# Variants of a minibinder against 30S ribosomal protein S3

Target, 30S ribosomal protein S3 (possibly a single domain): MDYFIVFVTTVTGLYFHWWLYVRIKRWMDRDLALSLAGQDQARRDYMLERLDEARRQGVKRRDLPRWLERTAADYPAS

Starting binder, 81 residues: SEKEELKEAALAVLDGELSIEEALVAKLEEDIEENRERRERIAKEPGYPPPPASIFERVAAGVDALKANIEFLKAVKAKVA

A model of the two together, with the target as the first chain:
């Protein structure tokens, strides 16, 4: 077994795994934000922008659902 | 010998990576289940339709890809051993 190939494989695998793990979590976070918005496009756009703000503030993943629920409740009625 | 030391180092790296990747998949599967439960609670409210099926398909495909990577690394480890 060529140990260079093992090294490349493990580094590539670790990077791929981390990259995809982060992407899956981002898809799930986006899904949660949109589920709280319903079908109104303006509310959906608002919730996605609020999700970005939570990420900028460093809101922890454990707190993210609650944070998004509070923000959804604050959305002005039409 | 240097060859045996390299083999032992390679196996240790593979074991460490497998341990990390298996833990991350397990945590991700827990997060997916929590999200599903949360979505079911929200879906009982009027005016909150379920998410598009494509999101669930992407998440499931992503988990399958992570698991395939884990199986591939196990095969590499078996060849090194």
């Amino acid at each position: 077994m060529d140990y260079f190939i093992v090294f490349v494989t493990t580094v590539t695998g670790l990077y791929f795994h981390w990259w995809l793990y982060v992407r899956i979590k981002r898809w799930m976070d986006r899904d949660l934000a949109l589920s709280l918005a319903g079908q109104d496009q303006a509310r959906r756009d608002y919730m996605l922008e609020r999700l970005d703000e939570a990420r900028r503030q460093g809101v922890k993943r454990r707190d993210l659902p609650r944070w998004l629920e509070r923000t959804a409740a604050d959305y002005p009625a039409s | 010998s240097e060859k045996e030391e390299l083999k032992e180092a390679a196996l240790a790296v593979l074991d460490g990576e497998l341990s990390i990747e298996e833990a991350l998949v397990a945590k991700l599967e827990e997060d997916i289940e929590e999200n599903r439960e949360r979505r079911e609670r929200i879906a009982k409210e009027p005016g909150y339709p379920p998410p598009p099926a494509s999101i669930f398909e992407r998440v499931a495909a992503g988990v399958d890809a992570l698991k395939a990577n884990i199986e591939f690394l196990k095969a590499v480890k078996a060849k090194v051993a």

The site is largely helical. Binder helix 1 runs from target Y3 and T10, past Y21, I24 and M28, to L36 and E69, while helix 2 returns along target W27, L20 and H17 to M1. All structures and binding outcomes here are computed predictions, not measurements. Each step edits the baseline, the best binder so far.

## Step 1: L to F at position 28, P to H at position 51, G to M at position 62

For binding the target, these edits are predicted to be detrimental. Binder L28 originally rests against target Y21 and I24, while the other two positions make only glancing contact. The variant cannot be placed reliably, leaving the cause unresolved.

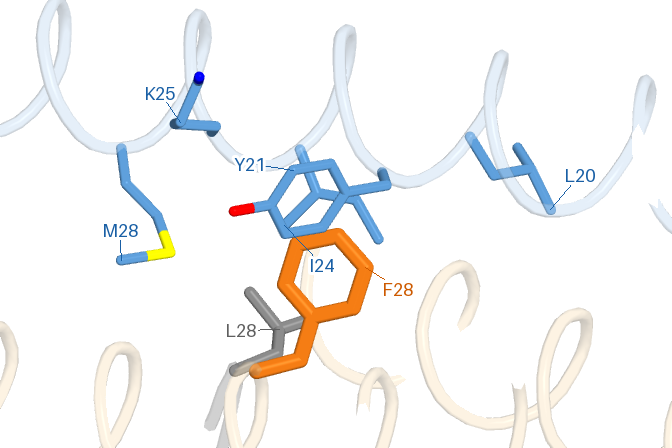
L to F at position 28, old side chain gray and new orange, with target Y21, I24 and M28 in blue. Throughout, dashed lines are the polar contacts of just the one model drawn; the text follows the consensus of the predictions, so the two can differ.

## Step 2: L to A at position 14, L to V at position 28

Where both leucines are shortened, predicted affinity slips. Binder V28 still meets target Y21 and I24, but A14 gives up target V6 and only grazes T10. Reduced hydrophobic burial is a plausible cause.

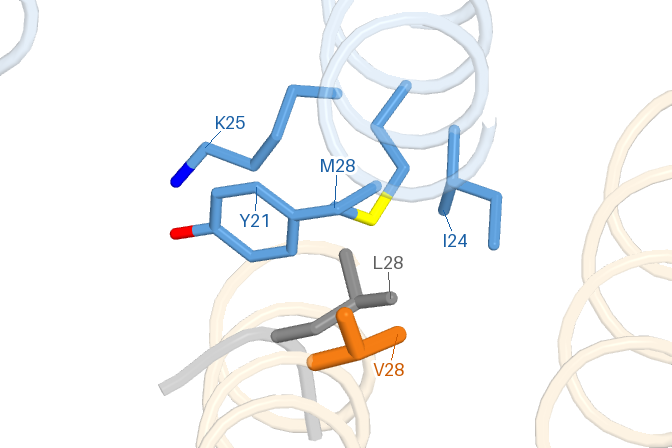
L to V at position 28, with target Y21 and I24.

## Step 3: L to M at position 66

What this edit produces is essentially unaltered predicted binding. Methionine covers target H17 and L20 as leucine does, and an added hydrogen bond from its backbone to H17 brings no evident advantage.

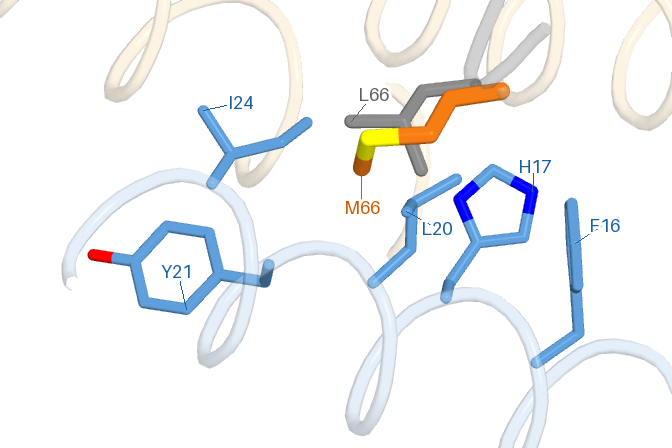
L to M at position 66, with target H17 and L20.

## Step 4: L to I at position 6

As far as predicted binding goes, this edit is neutral. Isoleucine sits more fully against target Y3, but extra packing at this edge appears to matter little.

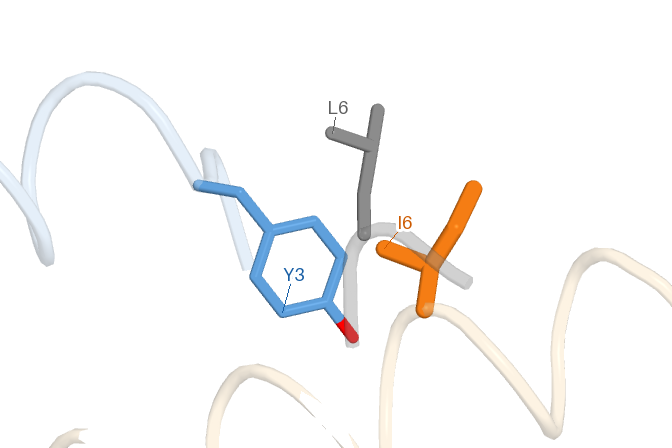
L to I at position 6, with target Y3.

## Step 5: K to T at position 7

Where threonine replaces lysine, modelled affinity is preserved. Both merely brush target Y3, so little contact is at stake.

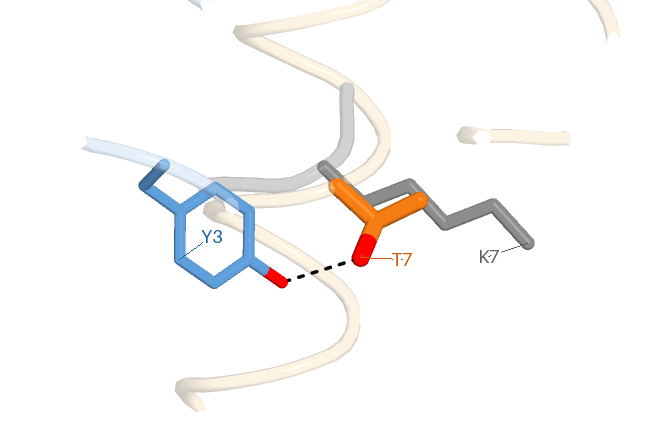
K to T at position 7, with target Y3.

## Step 6: I to G at position 42

This edit produces weaker predicted binding. Binder I42 lies against target L36, whereas the variant has no dependable placement. Glycine removes that hydrophobic side chain and may also loosen helix 1.

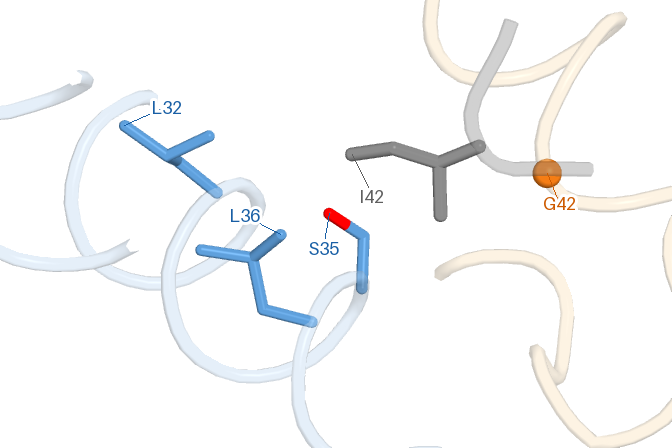
I to G at position 42, with target L32, S35 and L36.

## Step 7: A to P at position 53

For predicted binding, this edit is beneficial, and it enters the baseline. Alanine has no persistent target contact and proline only skims target D31, so contacts do not explain the gain. Proline may steady the start of helix 2.

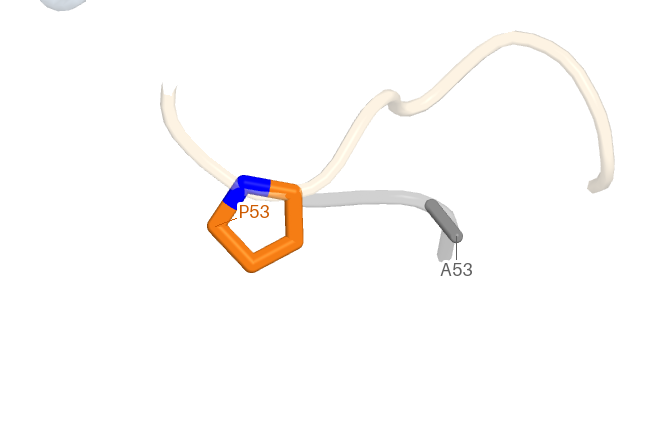
A to P at position 53, with the old binder superimposed on the new pose.

## Step 8: L to A at position 28, I to P at position 55

Where these edits are made, predicted affinity falls sharply. Binder A28 keeps target Y21 but loses I24 and K25, and binder P55 keeps target D31 but loses W27. Both shed packing, and proline may distort helix 2, so either could be responsible.

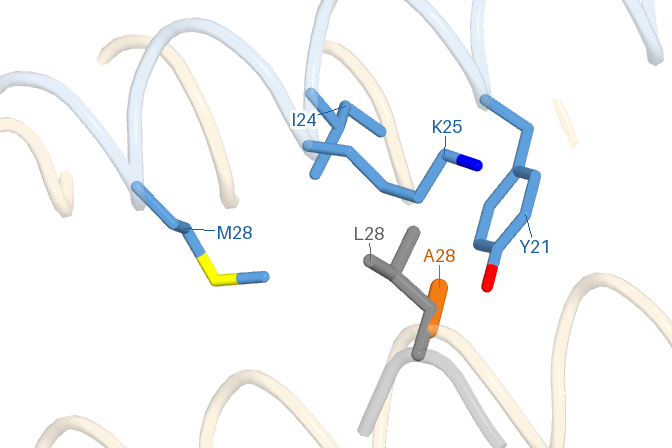
L to A at position 28, with target Y21, I24 and K25.

## Step 9: K to D at position 27, N to R at position 35, L to M at position 66

What these edits produce is tighter predicted binding, and all three are carried forward. Binder K27 hardly reaches target Y21, whereas D27 hydrogen-bonds to it and forms a salt bridge with target K25. Binder R35 pairs with target D29, though it approaches the like-charged target R61, and binder M66 behaves as in step 3. Elsewhere, binder D31 gains a salt bridge with target R61. Better charge matching is a likely explanation.

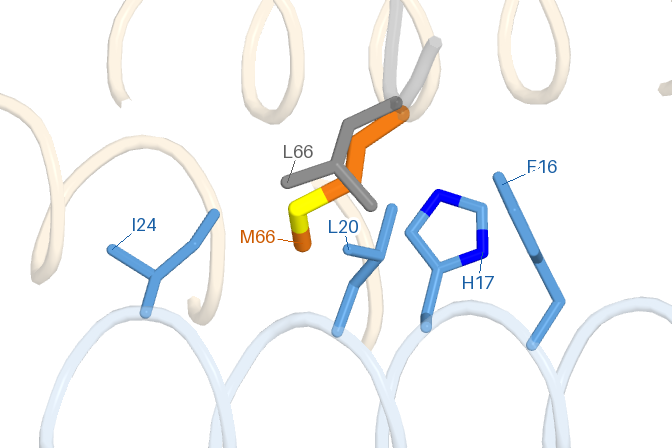
L to M at position 66, with target F16, H17 and L20.

## Step 10: L to G at position 14, I to V at position 32, L to Y at position 73

As far as predicted binding goes, this combination is strongly detrimental. Binder G14 loses leucine's contact with target V6, while binder V32 retains target M28. Binder Y73 packs against target T9 and hydrogen-bonds to T10, where leucine only grazed T9. A gap and a less stable helix at the glycine may outweigh these additions, although no edit is isolated.

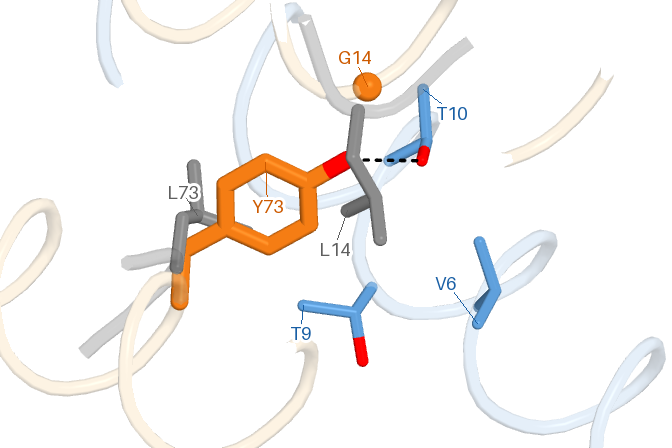
L to Y at position 73 and L to G at position 14, with target V6, T9 and T10.

## Step 11: P to K at position 46, V to Y at position 59

Where this pair is introduced, predicted affinity climbs, and both edits join the baseline. Binder V59 reaches only target I24; tyrosine spans I24, W27 and M28 and hydrogen-bonds to target D31. A ring tipped with a hydroxyl suits this hydrophobic patch with its acidic rim. Binder K46 gains only a faint contact with target L36, but replacing a helical proline could also contribute.

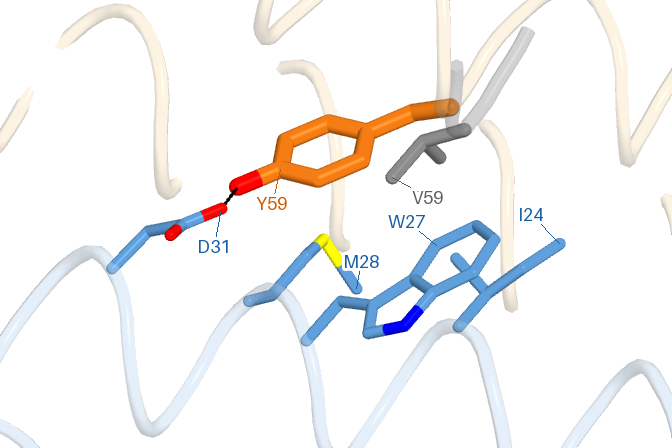
V to Y at position 59, with target I24, W27, M28 and D31.

## Step 12: E to R at position 17, D to I at position 27, R to M at position 35

These edits produce weaker modelled binding. The new side chains keep their predecessors' packing partners but lose the salt bridges to target K25 and D29, along with hydrogen bonds to target Y21 and the target backbone at L14 and M28. Packing alone apparently cannot replace this set of polar contacts.

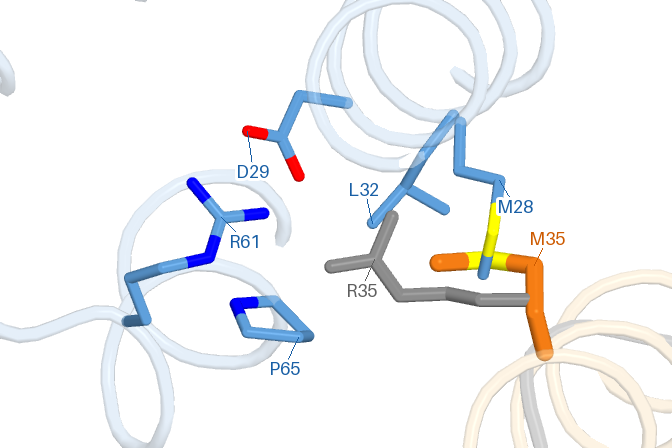
R to M at position 35, with target M28, D29 and L32.

## Step 13: K to G at position 7, L to A at position 28, Y to R at position 48

For binding the target, this set is expected to be detrimental. Binder A28 withdraws from target I24 and K25 and scarcely meets Y21, while binder R48 loses tyrosine's packing against target A37 and G38. Position 7 stays marginal to target Y3. The result echoes step 8, again without isolating position 28.

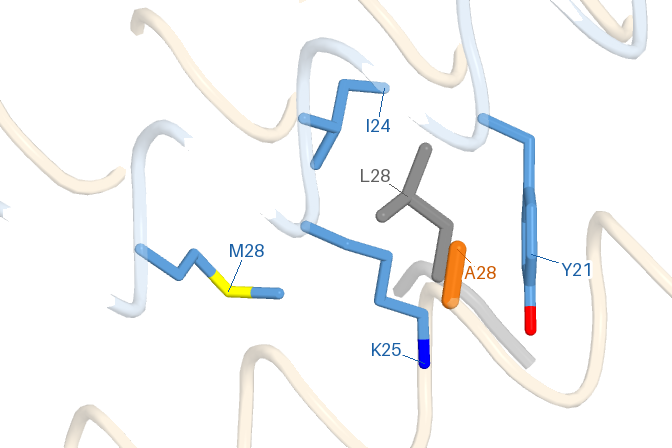
L to A at position 28, with target Y21, I24 and K25.

## Step 14: V to I at position 76

Where isoleucine replaces valine, computed affinity holds. The larger side chain reaches toward target V6 as well as T9 but packs firmly against neither.

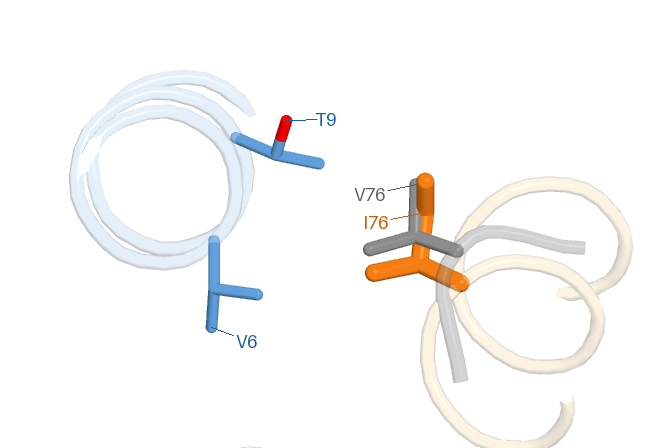
V to I at position 76, with target V6 and T9.

## Step 15: L to Y at position 14, E to W at position 17, E to Q at position 21

What these edits produce is much the same predicted binding. Binder Y14 trades packing on target V6 for a hydrogen bond to T10. Binder W17 and Q21 lose the glutamates' hydrogen bonds to the target L14 backbone but together cover target T10, L14 and H17. Gains and losses may cancel.

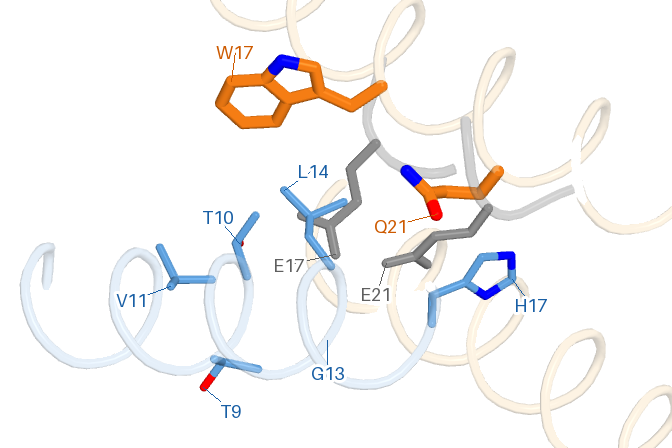
E to W at position 17 and E to Q at position 21, with target T10, L14 and H17.

## Step 16: R to N at position 35, V to I at position 76

As far as modelled binding goes, this pair is neutral. Binder N35 keeps the hydrogen bond to the target M28 backbone but loses target D29 and L32. Position 76 remains peripheral.

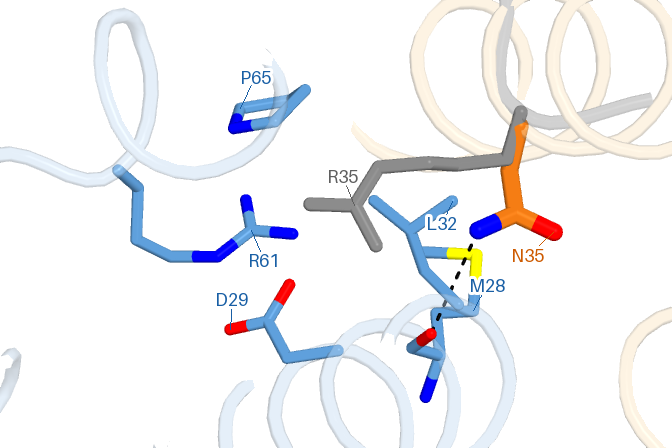
R to N at position 35, with target M28, D29 and L32.

## Step 17: R to N at position 35

Where this edit is made alone, predicted affinity is preserved. Losing the salt bridge to target D29 may be offset by relieving repulsion from target R61. With step 3, this points indirectly to binder D27 as the main contributor in step 9.

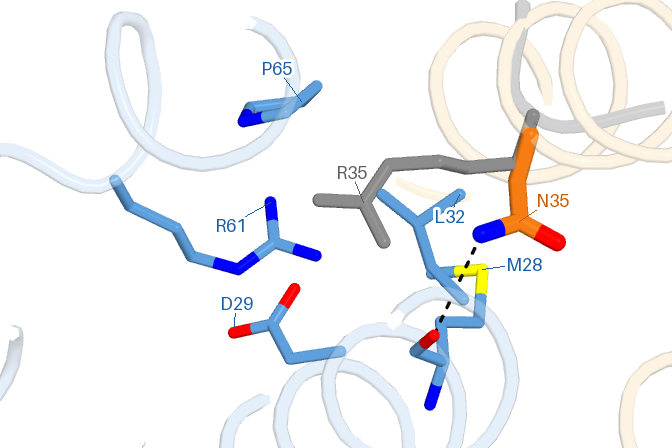
R to N at position 35, with target D29 and R61.

## Step 18: L to A at position 24, M to Y at position 66

This pair produces weaker computed binding. Binder A24 still meets target Y21, with a smaller side chain. Binder Y66 adds contact with Y21 and hydrogen-bonds to target H17, while binder N69 loses its hold on that histidine. Either reduced burial or competition for H17 could explain the decline.

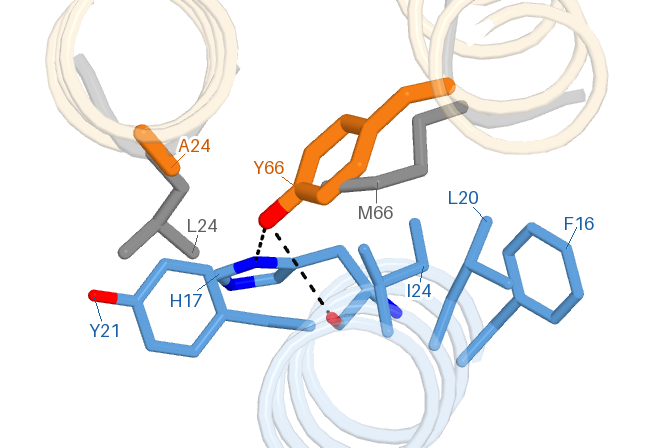
M to Y at position 66 and L to A at position 24, with target H17, L20 and Y21.

## Step 19: V to L at position 13

For predicted binding, this edit is neutral. Leucine settles against target T10, which valine only skims, without evident benefit.

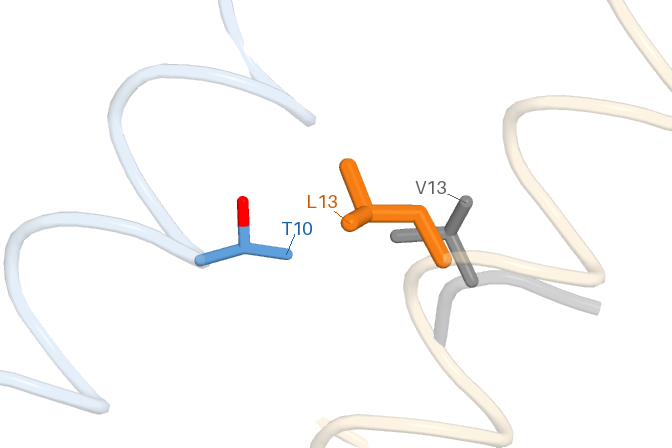
V to L at position 13, with target T10.

## The final binder and the target's preferences

The best design is the step 11 baseline, carrying D27, R35, K46, P53, Y59 and M66. It is predicted to bind far better than the start.

Final binder: SEKEELKEAALAVLDGELSIEEALVADLEEDIEERRERRERIAKEKGYPPPPPSIFERYAAGVDAMKANIEFLKAVKAKVA

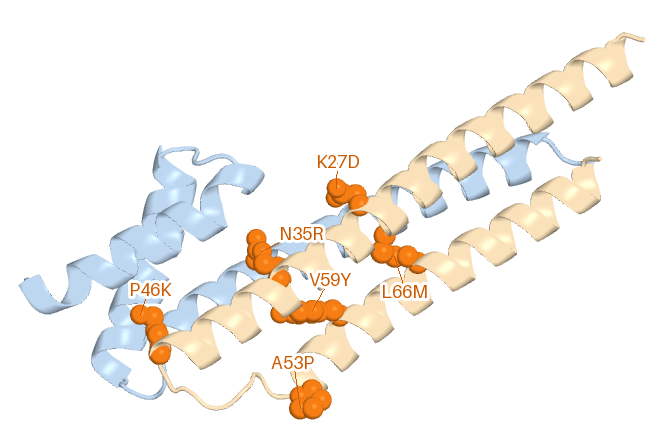
The final complex, target pale blue and binder pale orange, with side chains that differ from the start as orange spheres.

The predictions favor a hydrophobic seam bordered by matched polar groups. At its center, binder L28 covers target Y21 and I24, and binder Y59 spans target I24, W27 and M28 while bonding to target D31. Acidic binder residues at positions 27 and 31 complement target K25 and R61. Farther out, the favored designs keep leucine or tyrosine at binder position 14, isoleucine at 42, proline at 53, and leucine or methionine at 66. Position 35 accepts arginine or asparagine, and the edits at 6, 13 and 76 change little.

The predictions disfavor glycine at binder position 42. On the less direct evidence of combined edits, they also argue against shrinking positions 14 and 24, replacing L28, placing proline at 55 or tyrosine at 66, and stripping the polar contacts along helix 1.